Notes on a nanobody against a bacterial CopG family transcriptional regulator

The target was a CopG family transcriptional regulator from bacteria, and its sequence, possibly one domain of the protein, was: MGERKFKQSDYMSLQLMEIESFRMALSHQSEENVSFQDAVVLWIAQGYADEFRTQYMKNKGEAEPATA
The binder was a nanobody, and its starting sequence was: QVQLVESGGGSVQAGGSLRLSCAASGSTFYIVSMGWFRQAPGKEREGVAALRKASGITYYADSVKGRFTVSLDNAKNTVYLQMNSLKPEDTALYYCAASQSPYRGLLDPSNWSYWGQGTQVTVSA

The two are predicted to dock like this:
């Protein structure tokens, strides 16, 4: 089973990876370089931060044993 | 532009296990999520399990939580569905899906762009 307890740093690093993926998609669509700060603002405005938090907490709560 | 090929379906008795595989090929650089959906005869297609490629965050339908596990081999662009403790109610055509954008509702079929042809899973009592 391995270590399943995630710390605050894991939460931050995983969300930053998702925001960078989002930034790359935005930059591709707009044909301009979207800054990371602008991507963060849009991520929050689109409700993706709330979605990520909700699902991250579900995954943490379900890692050992599964469903709650 | 993205091709998805499922494999691993078949027939099994209740309580058994199967592992589905789905290999993605083509223009996969911008795929940000992959997942599994299923459709039983006379029913609407429904989300089973999905994951986000960047973070590994997973989503499961309540009916399969604790029994099914979705996973990804990034090097092969291959998503798997390990199905344990199978029930007759799991009988369906299982589809692999992929999408190029972040979104909410990862178990909602309308949010997905690319689809495989499906692989049949049949669970007998």
């Amino acid at each position: 089973m391995g270590e399943r307890k995630f710390k605050q740093s894991d939460y931050m690093s995983l969300q930053l990876m998702e925001i960078e993926s989002f930034r790359m998609a935005l930059s591709h669509q707009s044909e301009e370089n979207v800054s990371f700060q602008d991507a963060v603002v849009l991520w929050i405005a689109q409700g993706y931060a709330d979605e990520f938090r909700t699902q991250y907490m579900k995954n943490k709560g379900e890692a050992e044993p599964a469903t709650a | 532009q993205v091709q998805l090929v499922e494999s691993g379906g078949g027939s099994v008795q209740a309580g058994g296990s199967l592992r589905l595989s789905c290999a993605a090929s083509g223009s996969t650089f911008y795929i940000v999520s992959m997942g599994w959906f299923r459709q039983a005869p006379g029913k609407e297609r429904e989300g089973v399990a999905a994951l986000r490629k960047a973070s590994g965050i997973t989503y499961y339908a309540d009916s399969v939580k604790g029994r099914f596990t979705v996973s990804l081999d990034n090097a092969k662009n291959t998503v798997y569905l390990q199905m344990n403790s199978l029930k007759p109610e799991d009988t369906a055509l299982y589809y692999c899906a992929a999408s190029q954008s972040p979104y909410r509702g990862l178990l909602d079929p309308s949010n997905w762009s690319y689809w495989g042809q499906g692989t049949q899973v049949t669970v007998s009592a």
The structures and binding effects described here are all computed; they may be plausible, but none has been measured.

The first round made the substitutions Y30S/T58Q, with residues counted sequentially along each chain. Predicted binding was weaker, so the starting design remained the current lead. Y30, in CDR1, had packed against the target's H28, and S30 made no lasting contact. T58, in CDR2, had used its side chain to hydrogen-bond the target's N59 and its backbone to reach Q55 and N59; Q58 kept only the backbone bond to N59. Glutamine is longer than threonine and may have fitted less well there, but the pair does not show which change did the harm.

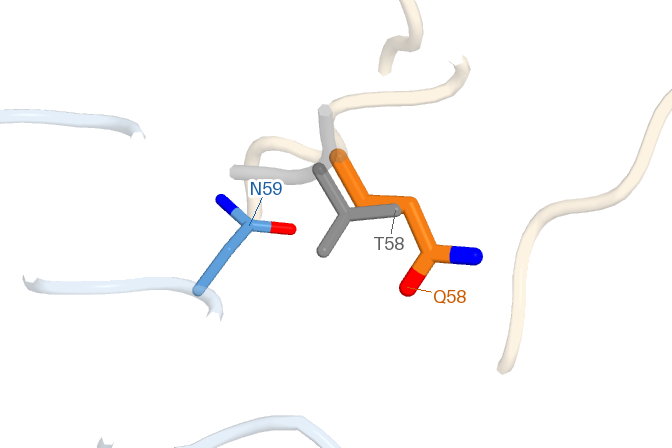
T58Q beside the target's N59, with the old side chain in gray, the new one in orange and the target in blue. Only one of the repeated predictions is pictured each time, with dashes for its possible hydrogen bonds; the discussion ignores those that don't recur across predictions.

The next round tried Y30R/Y103R on the starting design. The predicted effect was positive, and both substitutions were carried forward. In CDR1, R30 still packed on the target's H28 and added a hydrogen bond to it. In CDR3, Y103 had only grazed the target's Y48, whereas R103 formed a hydrogen bond to Y48 through its backbone, not its new side chain. Elsewhere, the binder's R52 gained a salt bridge with E51, A54 a backbone hydrogen bond to E18, and Y59 packing on E51. These added contacts plausibly helped, but the two arginines were not tested apart.

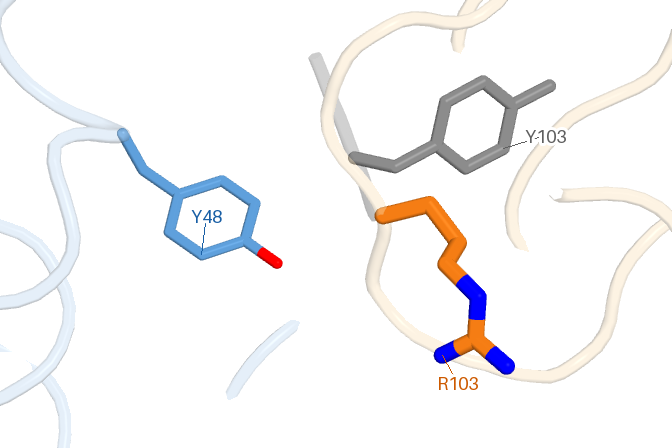
Y103R beside the target's Y48.

S33P/I57L followed, one substitution in CDR1 and one in CDR2. The design was predicted to bind much more weakly, and the lead did not change. Position 33 touched nothing on the target before or after, and L57 kept the packing of I57 on F52, Q55 and Y56. The disturbance was in CDR3: P102 lost its packing on A25 and its backbone hydrogen bond to Y48 while gaining packing on W43 and Y48, and S101 lost a hydrogen bond to Q29. Proline stiffens a backbone, so P33 may have upset the loops indirectly, though this round alone could not separate it from L57.

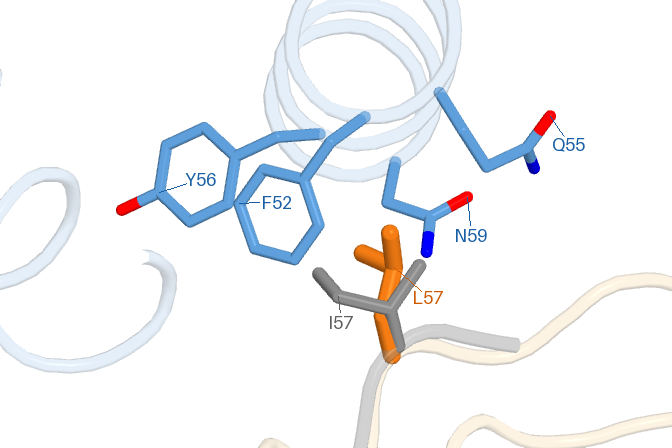
I57L, tested with S33P, beside the target's F52, Q55, Y56 and N59.

I57L was then tested by itself. Predicted affinity was higher, and L57 joined the lead. The side chain still packed on the target's F52, Q55 and Y56, and now also on N59, while the framework residue K65 gained a salt bridge with E62. Leucine is as greasy as isoleucine but differently branched, which may have let it cover slightly more of this patch. Since the previous round had started from the same lead, its loss now pointed to S33P.

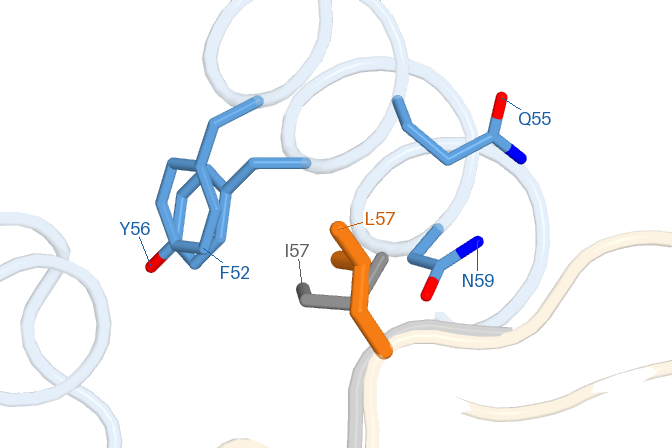
I57L, tested alone, beside the target's F52, Q55, Y56 and N59.

The substitution V32A, in CDR1, came next. Predicted binding was much weaker, and V32 was kept. Valine had made only light contact with the target's S21 and A25, and the smaller alanine kept just a trace of contact with S21. Two backbone hydrogen bonds also vanished, from A54 to E18 and from R103 to Y48. Losing greasy bulk may have loosened the neighboring loops, but the direct contacts at position 32 seem too slight to explain so large a drop.

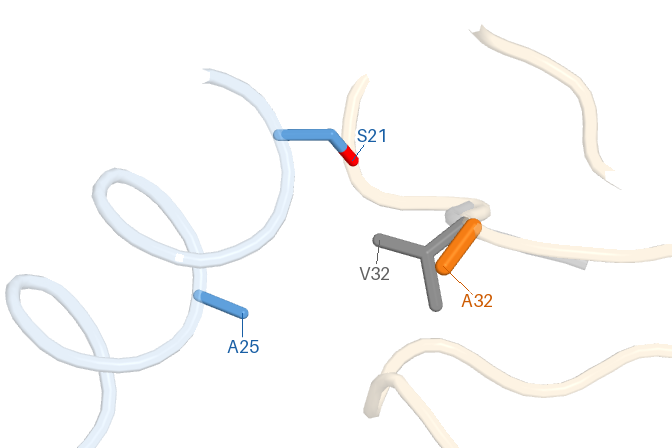
V32A beside the target's S21 and A25.

The round after that combined Y59L in CDR2 with R104K in CDR3. The predicted effect was strongly negative, and neither was retained. Y59 had hydrogen-bonded to the target's E51 and packed on E51 and Q55; L59 kept Q55 and touched the target's K58 instead. R104 had hydrogen-bonded to the backbone of Q46 and packed on G47, Y48 and E51, of which K104 kept only E51. The whole binder also shifted, and R52 exchanged its salt bridge with E51 for one with E18. Lysine has arginine's charge but a smaller head group, which may be why it held less of this surface; the share due to L59 stayed unknown.

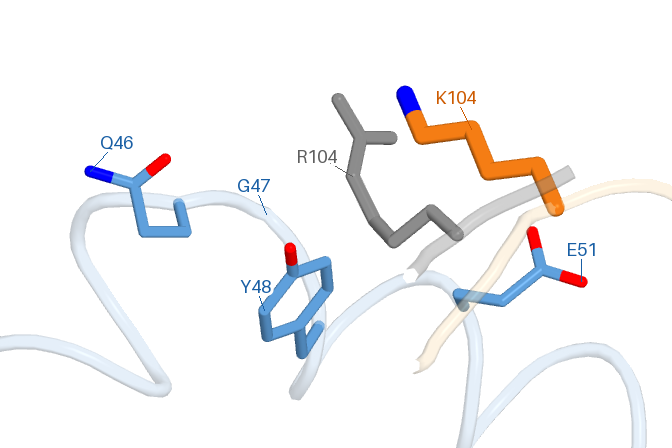
R104K beside the target's Q46, G47, Y48 and E51.

L57R/Y59F changed two CDR2 positions together. The pair was predicted to bind far more weakly, and the lead stood. In the lead, L57 packed on the target's F52, Q55, Y56 and N59, while Y59 bonded to E51 and packed on E51 and Q55. The model could not place the variant dependably, so there were no new contacts to compare. A charged arginine probably suited the greasy surface of F52 and Y56 poorly, though the contribution of F59 could not be separated here.

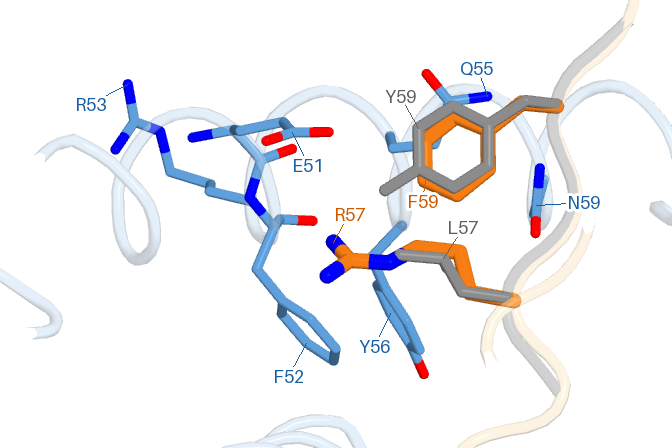
L57R and Y59F, laid onto the earlier design's pose, near the target's E51, F52, R53, Q55, Y56 and N59.

A54L enlarged a small CDR2 side chain. Predicted affinity was much lower, and alanine stayed. A54 had packed on the target's M17 and E18 and made a backbone hydrogen bond to E18; with leucine, no reliable placement emerged. The likeliest reading is that the binder came too close to the helix here to leave room for a larger side chain.

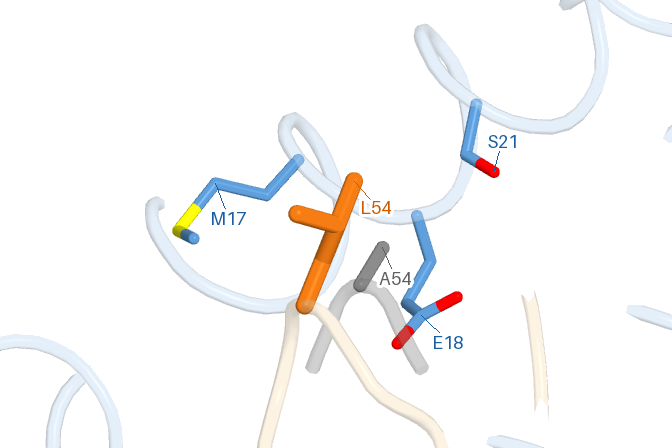
A54L beside the target's M17, E18 and S21.

K53T/P102Y paired a CDR2 change with one in CDR3. The variant was predicted to bind more tightly, and both substitutions entered the lead. Position 53 grazed the target's E18 before and after. P102 had packed on F22 and A25; Y102 gave up A25 but packed on S21, F22, W43 and Y48, hydrogen-bonded to E18, and kept the backbone bond to Y48. Some contacts went, including the A54 backbone bond to E18 and the packing of Y59 on E51. The large aromatic side chain at 102 seems the likelier source of the gain, but T53 was never tested without it.

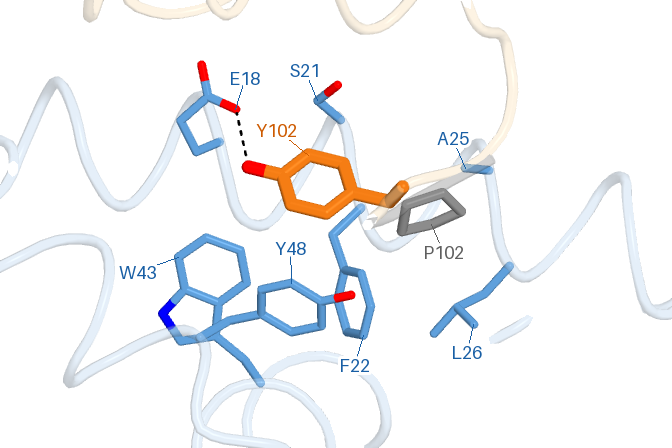
P102Y beside the target's E18, S21, F22, A25, L26, W43 and Y48.

T53V/Y59F was tried on this new lead. Predicted binding was about the same, so the lead was left as it was. V53 lost the faint touch on the target's E18. F59 lost the hydrogen bond to E51 but packed on both E51 and Q55, where Y59 had packed on Q55 alone. Small contacts shifted elsewhere: A54 left M17, and Y102 added a hydrogen bond to the backbone of E18. The aromatic ring may therefore have counted for more at position 59 than its hydroxyl, unless the two substitutions offset each other.

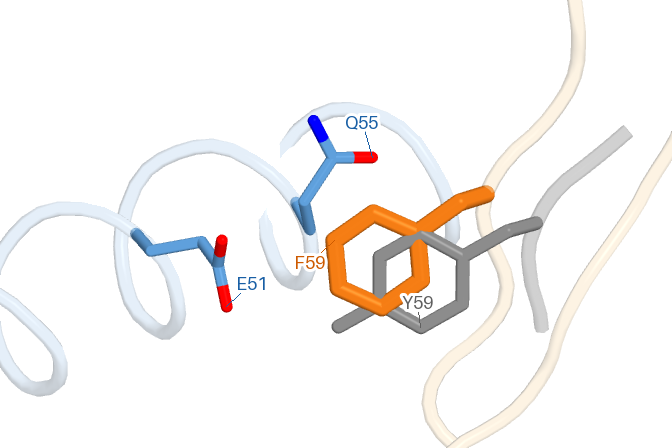
Y59F beside the target's E51 and Q55.

R52H/S55N altered two more CDR2 residues. The predicted effect was strongly negative, and the lead was unchanged. R52 had packed on the target's E18 and formed a salt bridge with E51. S55 had packed on L14 and E18 and hydrogen-bonded to E18 through both its side chain and its backbone. The variant had no trustworthy pose. Histidine is shorter than arginine and mostly uncharged, so it may have been a poor partner for these acidic residues, but the pair left the role of N55 open.

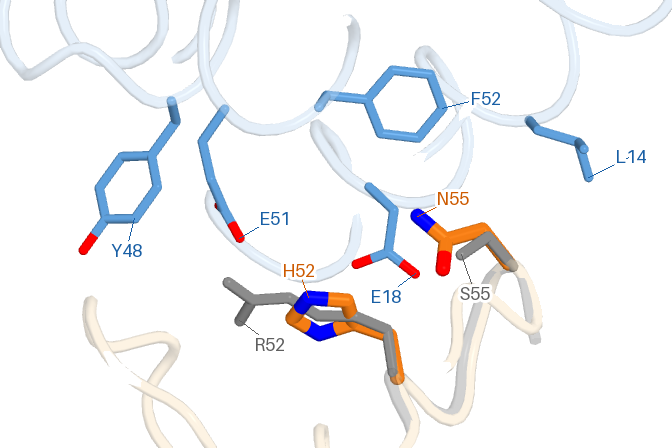
R52H and S55N, laid onto the earlier design's pose, near the target's L14, E18, Y48, E51 and F52.

Next came R30L/R52Q, spanning CDR1 and CDR2. Predicted binding was far weaker, and both arginines stayed. L30 still packed on the target's H28. Q52 still packed on E18 but, being uncharged, could not keep the salt bridge with E51. Y59 also lost its hydrogen bond to E51, and A54 its packing on M17, even as Y102 gained hydrogen bonds to S21 and the backbone of E18. The missing charge at 52 is a reasonable suspect, although the pair does not prove it.

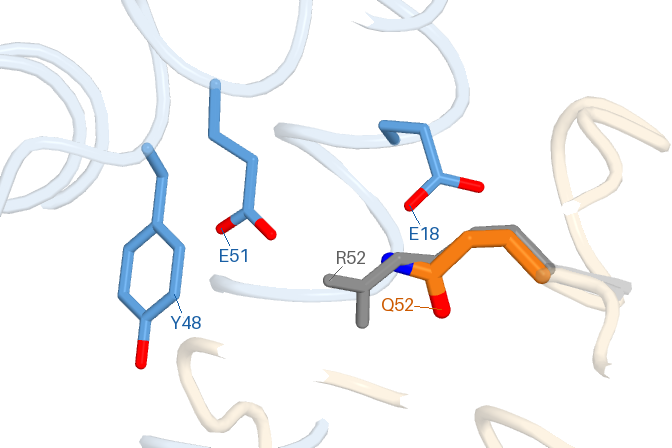
R52Q beside the target's E18, Y48 and E51.

T58V was a single change in CDR2. Predicted affinity was essentially unchanged, and T58 was retained. Valine lost the side-chain hydrogen bond to the target's N59, while the backbone bonds to Q55 and N59 remained. Valine is close to threonine in size, so keeping the shape may have been enough, with the side-chain bond adding little.

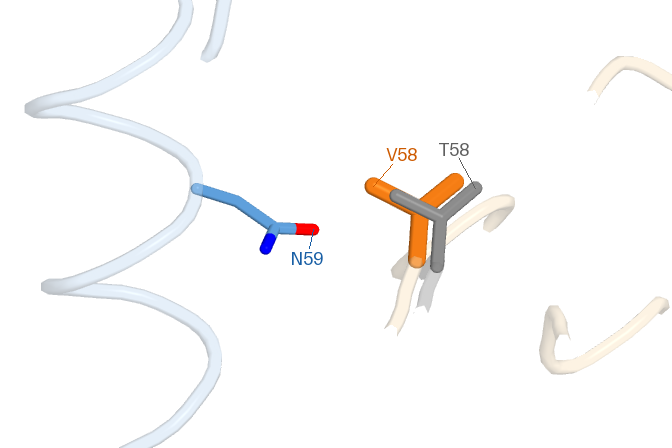
T58V beside the target's N59.

Y59R was tested alone. The design was predicted to bind more weakly, and tyrosine stayed. R59 still packed on the target's Q55 but lost the hydrogen bond to E51. Around it, L57 lost its packing on Q55, R104 lost G47, and the binder's K65 came near the target's K58, which has the same charge. Arginine's charge did not make up for the change, perhaps because the aromatic ring was gone.

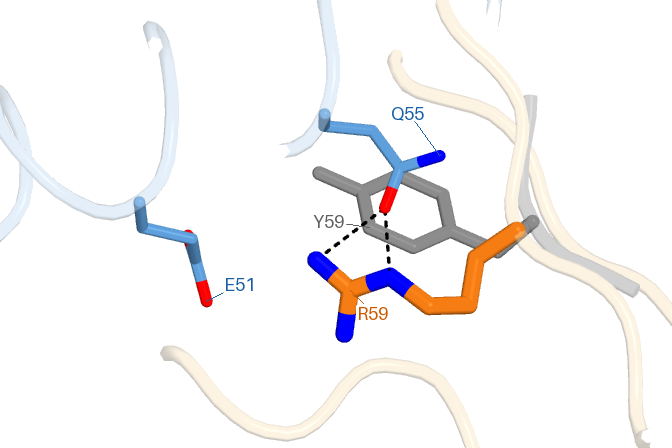
Y59R beside the target's E51 and Q55.

R30S returned to CDR1. There was no clear change in predicted binding, and R30 was left in place. Arginine had packed on the target's H28, and serine made no lasting contact. That packing, probably at the edge of the interface, seemed to contribute little.

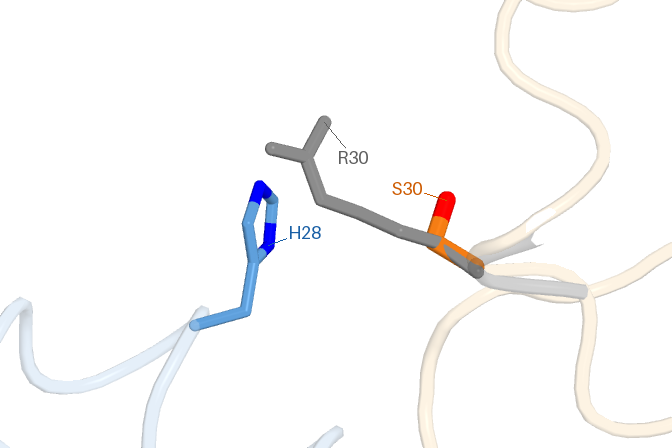
R30S beside the target's H28.

L57T/T58I changed neighboring CDR2 residues. Predicted binding was much weaker, and the lead held. T57 only skimmed the target's F52, Q55 and N59 and lost Y56. I58 lost the hydrogen bonds to Q55 and N59, including the backbone bonds that V58 had kept. Threonine is smaller and more polar than leucine, so it probably covered the greasy patch poorly, but the bulkier I58 may have shared the blame.

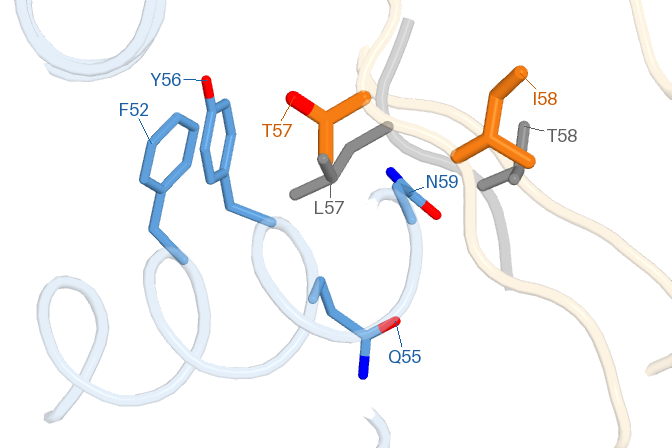
L57T and T58I beside the target's F52, Q55, Y56 and N59.

Y59N was another single change in CDR2. The predicted effect was negative, and Y59 was kept. N59 still packed on the target's Q55 and exchanged the hydrogen bond to E51 for one to Q55. Y102 gained contacts with E18 and S21, while A54 lost M17 and S55 lost its packing on E18. A small polar side chain could not replace the aromatic ring, which may explain the drop.

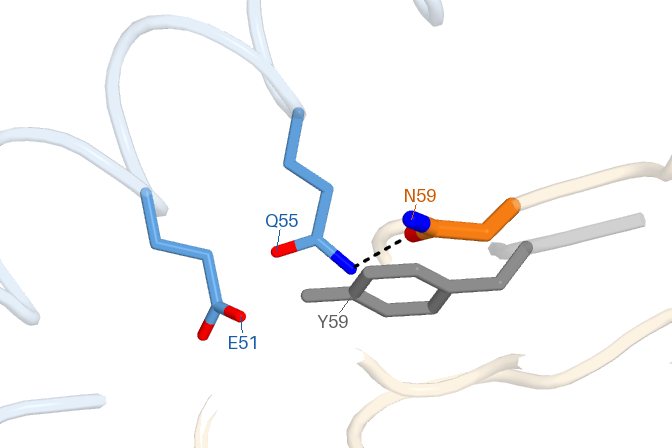
Y59N beside the target's E51 and Q55.

No later variant replaced the lead set by K53T/P102Y, so that design was the overall best. It carried Y30R/K53T/I57L/P102Y/Y103R relative to the start, and its predicted binding was much stronger: QVQLVESGGGSVQAGGSLRLSCAASGSTFRIVSMGWFRQAPGKEREGVAALRTASGLTYYADSVKGRFTVSLDNAKNTVYLQMNSLKPEDTALYYCAASQSYRRGLLDPSNWSYWGQGTQVTVSA

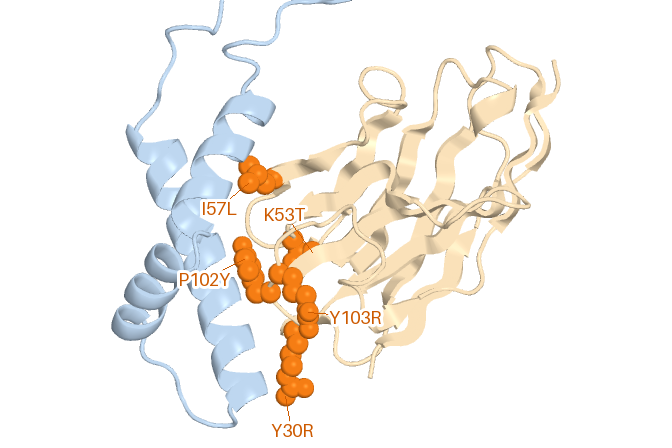
The whole final complex, with the target in pale blue, the binder in pale orange and the side chains that differ from the start as orange spheres.

Taken together, the predictions favored a binder whose CDR2 lies close against the target's helices. Position 57 carried a greasy contact with F52 and Y56: leucine was preferred to isoleucine, and the variants with arginine or threonine there did badly, though each had a partner. Position 59 favored an aromatic side chain. Arginine and asparagine were worse alone, leucine was part of a losing pair, and phenylalanine appeared tolerable in one pair. Position 54 called for something small. Position 58 accepted threonine or valine, while glutamine and isoleucine appeared only in losing pairs.

The acidic residues E18 and E51 seemed to want arginine at 52 and serine at 55, although neither was tested alone. In CDR3, tyrosine at 102 and arginine at 104 made broad contacts, again judged only from paired changes. In CDR1, valine at 32 was worth keeping and proline at 33 best avoided, while position 30 mattered little, since serine did about as well as arginine. Above all, the predictions warned against placing charge on the greasy patch, bulk at position 54, or a non-aromatic side chain at position 59.